User: The target is a Roadblock/LC7 domain-containing protein from Aliiruegeria.

Target sequence: MSIVEQLNRLYREIPGCLAVVFGDMQTKTVFRSFAKDNLCQEDHDRLLEMAALWLTPPAENSSDHPAGLNLPMQVSLQGRRSIRVFARLLPEASDVLCILAVAEAPLADLHRSIRAMVMADD

Starting nanobody, numbered sequentially along the chain: EVQLVESGGGLVQAGGSLRLSCAASGRRLIVLQMGWFRQAPGKERTFVARIFMSNGSTYYADSVKGRFTISRDNAKNTVYLQMNSLKPEDTAIYYCAALILITRLIASLYWGQGTQVTVSS

Predicted structure:
């Protein structure tokens, strides 16, 4: 199953999903997106900027690199209007999956759906 | 239950200094990063600074580099923002944010209620 087909499945199957965006955190490039309303470029850029802010590791020159406490694979932001979830598909990749859902969406269901997609690539 | 409590805001004249603090409290917290955002009246919340709790690595918005310093106290899950050479454009509600580990691979971002900083000319 192609990545595009997997992203579309994720968009359709998450209850309350408003958008799925797949892109590169380092270059801020969108590879693919699915949304109920078309997202403008500023919306895409904002999602990738937030992902980069919270998922990017510390500078490589840090002597205190956390050997036992690794960067998370998923980060969630609970807002008044929406939930945003950012996830790596691979531990060291700059590629990121961004999900925007209604504020009422169950966070556990979001995490489960993302995990199922990652496990399906195995 | 996670709570973030900010303090240290107030009124200060341009060129002055303030020190903000934010403590994260809750049962068995593993706090990965803490930081500060600000929201001026009628504007969106914007990034100010963040720090990795494990190694102290910092990152600053360009508008505050050289004037603001973020630091941490890991024993208290507390972050500080030393704000020097304050300008009227620094006037905003300052929000603490903490990225807290939920499971081995999943973290969530929590927000404080905000503290007002007002810089008069």
């Amino acid at each position: 199953m192609s990545i595009v087909e997997q992203l579309n499945r994720l968009y359709r199957e998450i209850p309350g999903c408003l958008a799925v965006v797949f892109g590169d955190m380092q270059t801020k490039t969108v590879f693919r997106s699915f949304a109920k309303d078309n997202l403008c470029q500023e919306d895409h850029d904002r999602l990738l900027e937030m992902a980069a802010l919270w998922l990017t590791p510390p500078a490589e020159n840090s002597s205190d690199h956390p050997a036992g406490l690794n960067l998370p694979m998923q980060v969630s932001l609970q807002g008044r209007r929406s939930i945003r979830v950012f996830a790596r598909l691979l531990p060291e990749a700059s590629d990121v999956l961004c999900i925007l859902a209604v504020a009422e969406a169950p966070l556990a269901d979001l995490h489960r759906s993302i995990r199922a997609m990652v496990m399906a690539d195995d | 239950e996670v709570q973030l409590v900010e303090s240290g805001g107030g009124l200060v004249q341009a060129g002055g200094s303030l020190r903000l603090s934010c403590a994260a409290s809750g049962r068995r917290l593993i706090v990965l990063q803490m930081g500060w955002f600000r929201q001026a009246p009628g504007k969106e919340r914007t990034f100010v600074a963040r720090i990795f709790m494990s190694n102290g690595s910092t990152y600053y918005a360009d508008s505050v580099k050289g004037r603001f310093t973020i630091s941490r106290d890991n024993a208290k899950n507390t972050v500080y923002l030393q704000m020097n050479s304050l300008k009227p454009e620094d006037t905003a509600i300052y929000y603490c944010a903490a990225l807290i580990l939920i499971t081995r691979l999943i973290a969530s971002l929590y927000w404080g209620q905000g503290t007002q900083v007002t810089v008069s000319s």

Model: Every structure here is modelled, and every verdict on binding is a prediction drawn from those models rather than a measurement.

User: In the first round, is binding gained or reduced with L to Y at binder position 99?

Model: Greatly reduced, by prediction. In CDR3, L99 rests against the target's W54 and V75. With tyrosine, no reliable bound arrangement emerges, perhaps because its larger, hydroxyl-tipped ring fits this hydrophobic spot poorly. The starting design remains the incumbent.

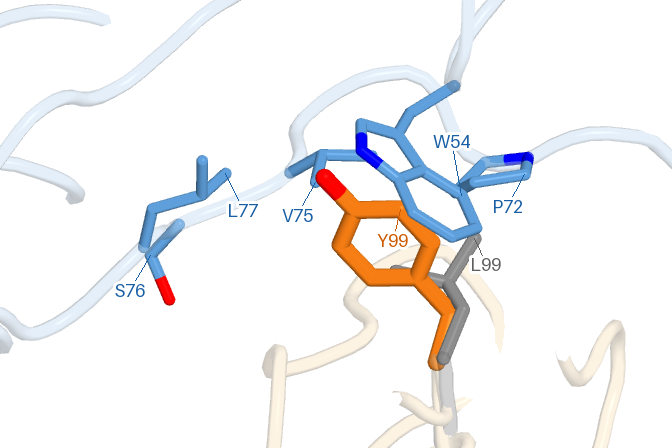
L to Y at position 99, overlaid on the earlier pose, with the old side chain gray, the new one orange and target residues including W54 and V75 blue. Throughout, dashed lines are the polar contacts of just the one model drawn; the text follows the consensus of the predictions, so the two can differ.

User: Could Q to M at position 33, with F to K at position 52, cost the binder some of its grip?

Model: No, the predicted grip tightens. In CDR1, M33 gives up glutamine's hydrogen bond to the backbone of target W54, but still touches that residue and adds target P57. In CDR2, K52 trades contacts with the target's P57, P58 and L71 for a salt bridge to its D64. Either replacement could explain the gain, and both enter the incumbent.

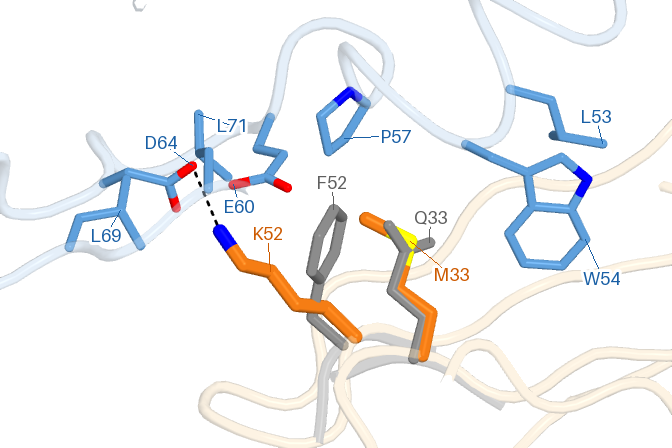
Q to M at position 33 and F to K at position 52, with target W54, P57 and D64.

User: What's the likely effect of I to L at position 106 plus L to E at position 109?

Model: Likely a large loss in binding. In CDR3, I106 lies against target Q74 and H111, while L109 touches target W54 and L77 and pairs its backbone with target S76. The variant has no dependable placement. Burying a charge among hydrophobic groups is a plausible cause, though the replacements are not separated.

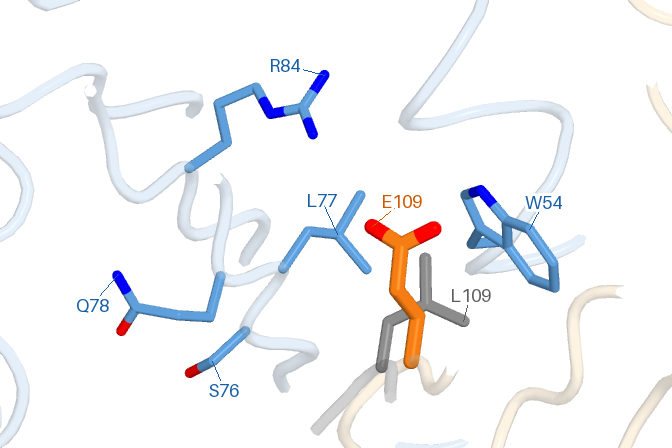
L to E at position 109, with target W54, S76 and L77.

User: Would the variant with A to W at position 97 bind less well than the incumbent?

Model: Yes, far less well, as modelled. A97, at the base of CDR3, sets its methyl group against target W54. Tryptophan probably has no room there, and the variant finds no convincing fit.

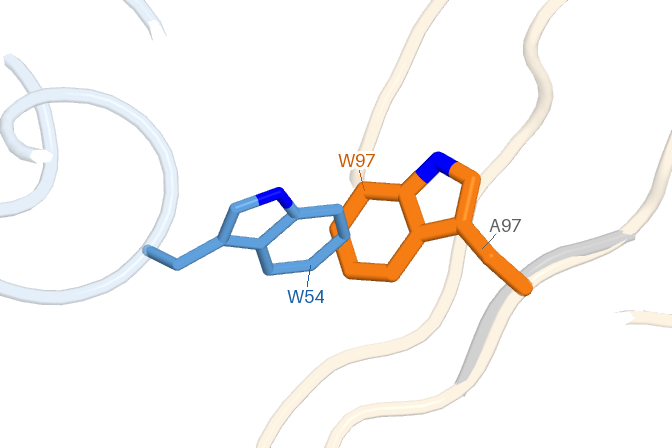
A to W at position 97, overlaid on the earlier pose, with target W54.

User: In what direction, if any, would S to A at position 57 move binding?

Model: No direction; predicted binding stays about level. S57 in CDR2 only grazes target E60, and alanine makes no lasting contact, so the hydroxyl seems to matter little. The incumbent keeps serine.

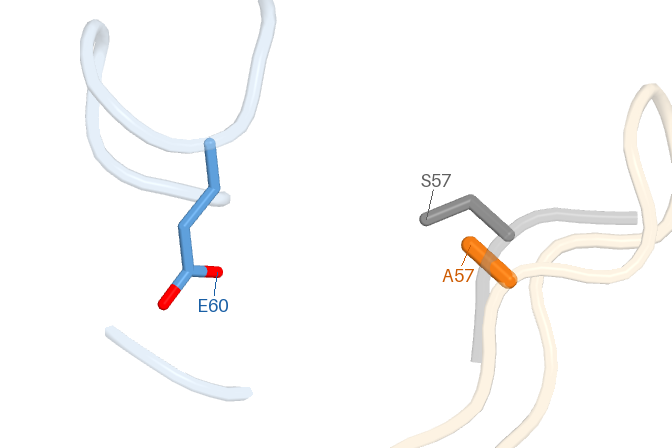
S to A at position 57, with target E60.

User: Does L to I at position 105, with A to I at position 107, reduce binding?

Model: Yes, it sharply reduces predicted binding. These CDR3 residues form backbone hydrogen bonds along a target strand: L105 with M73 and Q74, and A107 with Q74 and S76. They also touch target M73 and P72, respectively. The variant's placement is uncertain, possibly because branching near the backbone crowds this pairing.

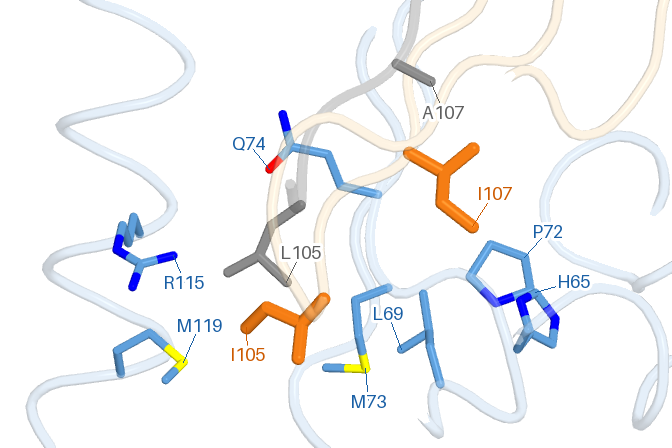
L to I at position 105 and A to I at position 107, with target P72, M73 and Q74.

User: Is binding gained or reduced with L to T at position 99?

Model: Heavily reduced in the prediction, with no trustworthy complex. Threonine is shorter and more polar than leucine, and probably cannot cover target W54 and V75. Since tyrosine also fares badly, this site appears to select for both size and hydrophobicity.

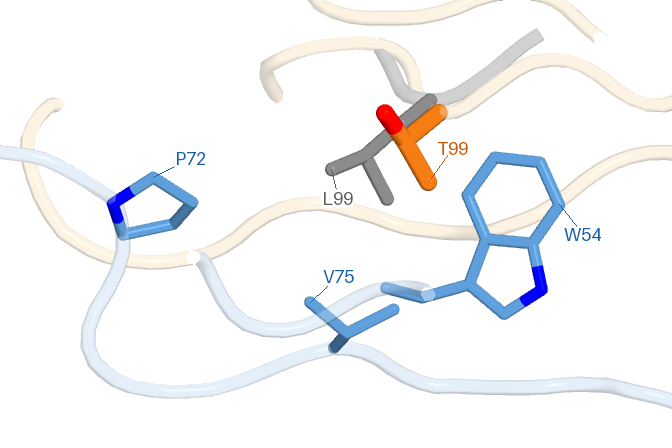
L to T at position 99, with target W54, P72 and V75.

User: Could R to A at position 50 cost the binder some of its grip?

Model: Yes, the modelled grip loosens greatly. R50 in CDR2 only brushes the target's L53, W54, P57 and P58, yet the alanine variant has no settled binding mode. Such light contacts don't explain so large a loss.

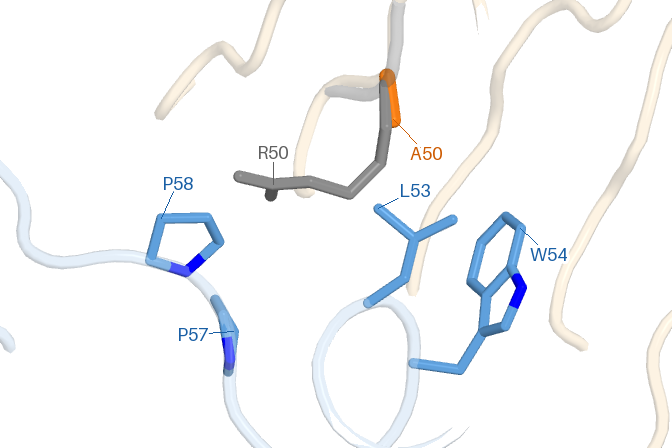
R to A at position 50, overlaid on the earlier pose, with target L53, W54, P57 and P58.

User: What's the likely effect of T to E at position 103?

Model: Likely a large gain in binding. T103 in CDR3 has no stable partner, whereas the longer, negatively charged glutamate forms a salt bridge with R115 on a target helix. Elsewhere, binder M33 picks up target T56, and binder R50 gains a hydrogen bond to the target's L53 backbone and a salt bridge to its E60. The benefit may therefore extend beyond one charge pair. E103 joins the incumbent.

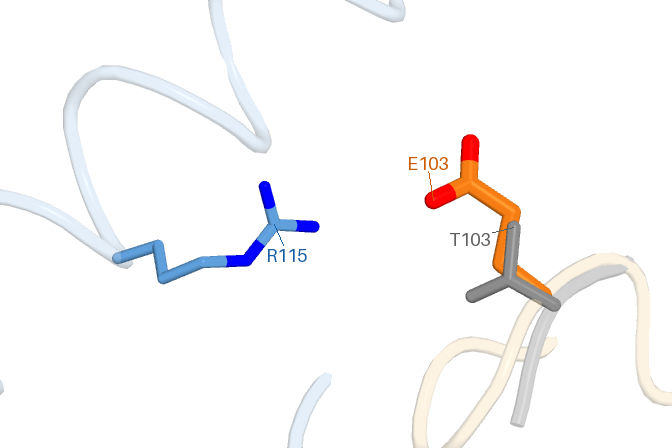
T to E at position 103, with target R115.

User: Would a variant with M to W at position 34 and L to I at position 109 bind less well than the incumbent?

Model: Yes, it is expected to bind less well. Position 34 in CDR1 has no persistent target contact either way. I109 keeps leucine's contacts and adds target V75, and binder W111 reaches target L77. However, binder M33 loses target T56, and binder R50 and Y59 lose their hold on target L53. Either replacement might shift how the binder sits, and neither is kept.

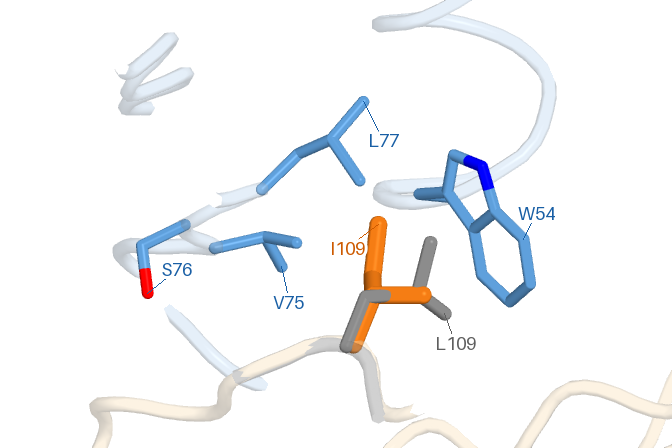
L to I at position 109, with target W54, V75, S76 and L77.

User: In what direction, if any, would I to H at position 106 and A to Q at position 107 move binding?

Model: Steeply downward, by prediction. In the incumbent, I106 leans on target Q74 and H111, and A107 on target P72. The variant cannot be placed with confidence, suggesting that this closely paired stretch tolerates the added polarity or bulk poorly.

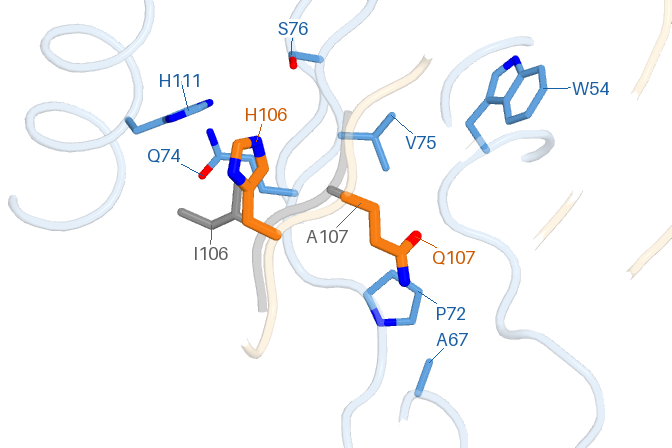
I to H at position 106 and A to Q at position 107, with target P72, Q74 and H111.

User: Does R to H at position 50, with I to A at position 106, reduce binding?

Model: Yes, computed binding falls a long way. H50 keeps the hydrogen bond to the target's L53 backbone and touches its W54, but loses the salt bridge to its E60. A106 only skims the target's P72, Q74 and H111, and binder M33 loses target T56. Lost charge pairing and thinner packing may both contribute.

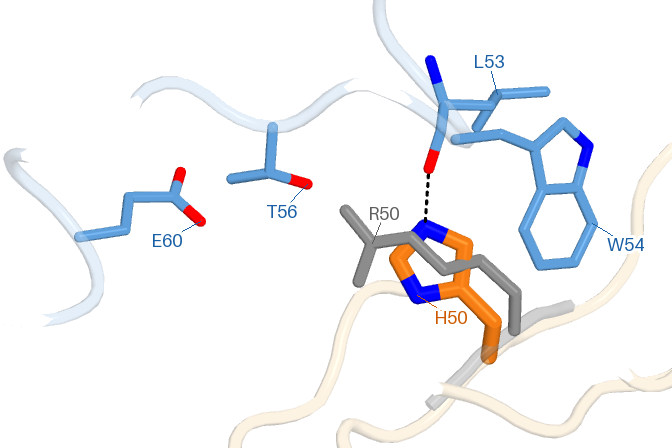
R to H at position 50, with target L53, W54, T56 and E60.

User: Is binding gained or reduced with L to G at position 105?

Model: Reduced, in the model. Glycine keeps the backbone hydrogen bonds to target M73 and Q74 but has no side chain to lay against M73. That loss, or added flexibility, may be the cost. The incumbent keeps leucine.

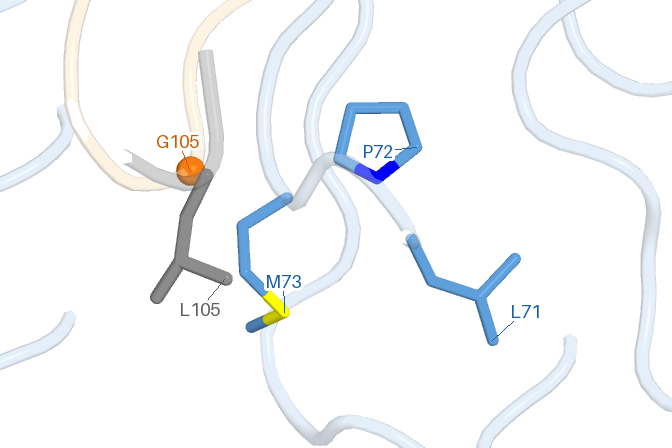
L to G at position 105, with target L71, P72 and M73.

User: Could L to R at position 101, with S to R at position 108, cost the binder some grip?

Model: No, the predicted grip tightens. In CDR3, position 101 exchanges a glancing contact with target L69 for one with target N70. R108 gives up serine's hydrogen bond to target S76 and only brushes the target's S76, Q78 and L107. These contacts don't account for the gain. Both arginines enter the incumbent.

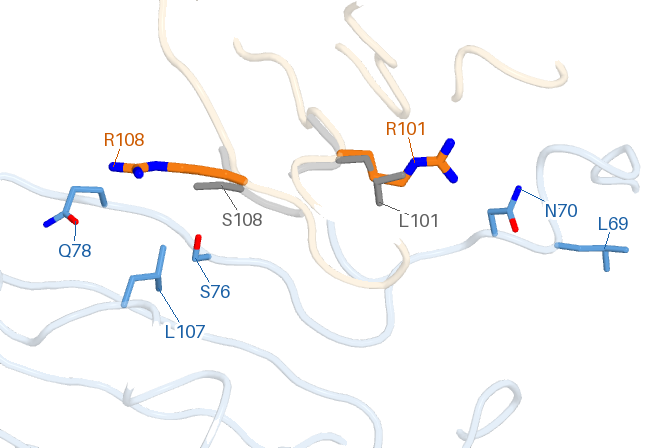
L to R at position 101 and S to R at position 108, with target N70, S76 and Q78.

User: What's the likely effect of R to V at position 50 plus I to N at position 106?

Model: Likely a severe loss in binding, with no credible complex. In the incumbent, R50 hydrogen-bonds to the target's L53 backbone and lies against its W54. Valine's side chain cannot make that bond, and asparagine offers target Q74 and H111 less nonpolar surface than isoleucine. Either could be responsible.

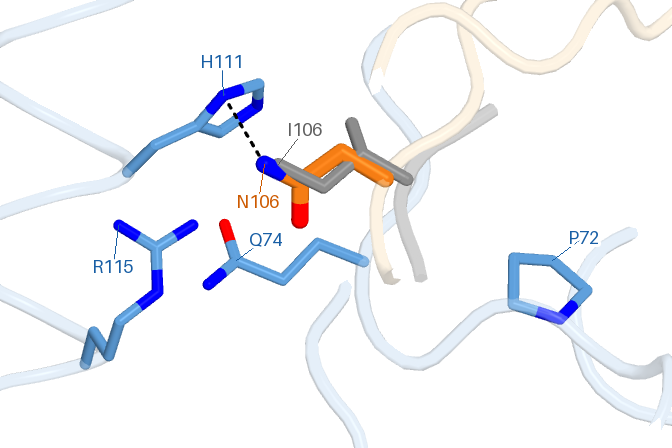
I to N at position 106, with target Q74 and H111.

User: Would L to G at position 105, made in the present incumbent, leave it binding less well?

Model: No, it is predicted to bind about as well. Again the backbone bonds to target M73 and Q74 survive while packing on M73 goes, and binder N55 also loses its hydrogen bond to target D64. The contacts don't show why this round differs from the earlier one, but leucine's value seems to depend on the surrounding sequence. The incumbent stands.

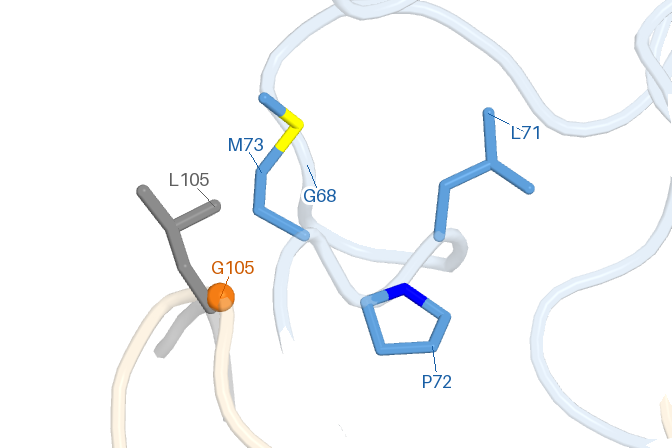
L to G at position 105, with target G68, L71, P72 and M73.

User: Which design comes out best overall?

Model: The one carrying M33, K52, R101, E103 and R108. It has a confidently modelled interface and is predicted to bind far better than the start.

Its sequence: EVQLVESGGGLVQAGGSLRLSCAASGRRLIVLMMGWFRQAPGKERTFVARIKMSNGSTYYADSVKGRFTISRDNAKNTVYLQMNSLKPEDTAIYYCAALIRIERLIARLYWGQGTQVTVSS

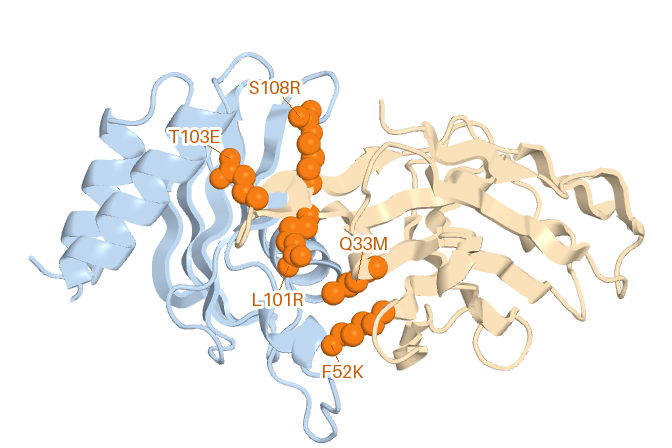
The whole final complex, with the target pale blue, the binder pale orange and side chains that differ from the start as orange spheres.

User: What does this target want from a binder?

Model: The predictions favor a close hydrophobic fit around target W54, supplied by binder M33, F37, a small A97, and leucines at 99 and 109. They also favor CDR3 backbone pairing with target M73, Q74 and S76 through positions 105, 107 and 109. Isoleucine at 106 and alanine at 107 appear to suit that stretch, though the evidence comes from paired replacements. The side chain at 105 is sometimes dispensable.

Around this core, they favor arginine at 50, beside the target's L53 backbone, and glutamate at 103. M33 with K52, and R101 with R108, are supported only as pairs. The salt bridges first made by K52 and E103 are not among the final model's steady contacts, so those explanations remain tentative.

The predictions argue against bulk at 97, an oversized or short polar residue at 99, and trimming R50 to alanine. Less directly, they disfavor a charge at 109, small or polar residues at 106, and larger side chains at 107.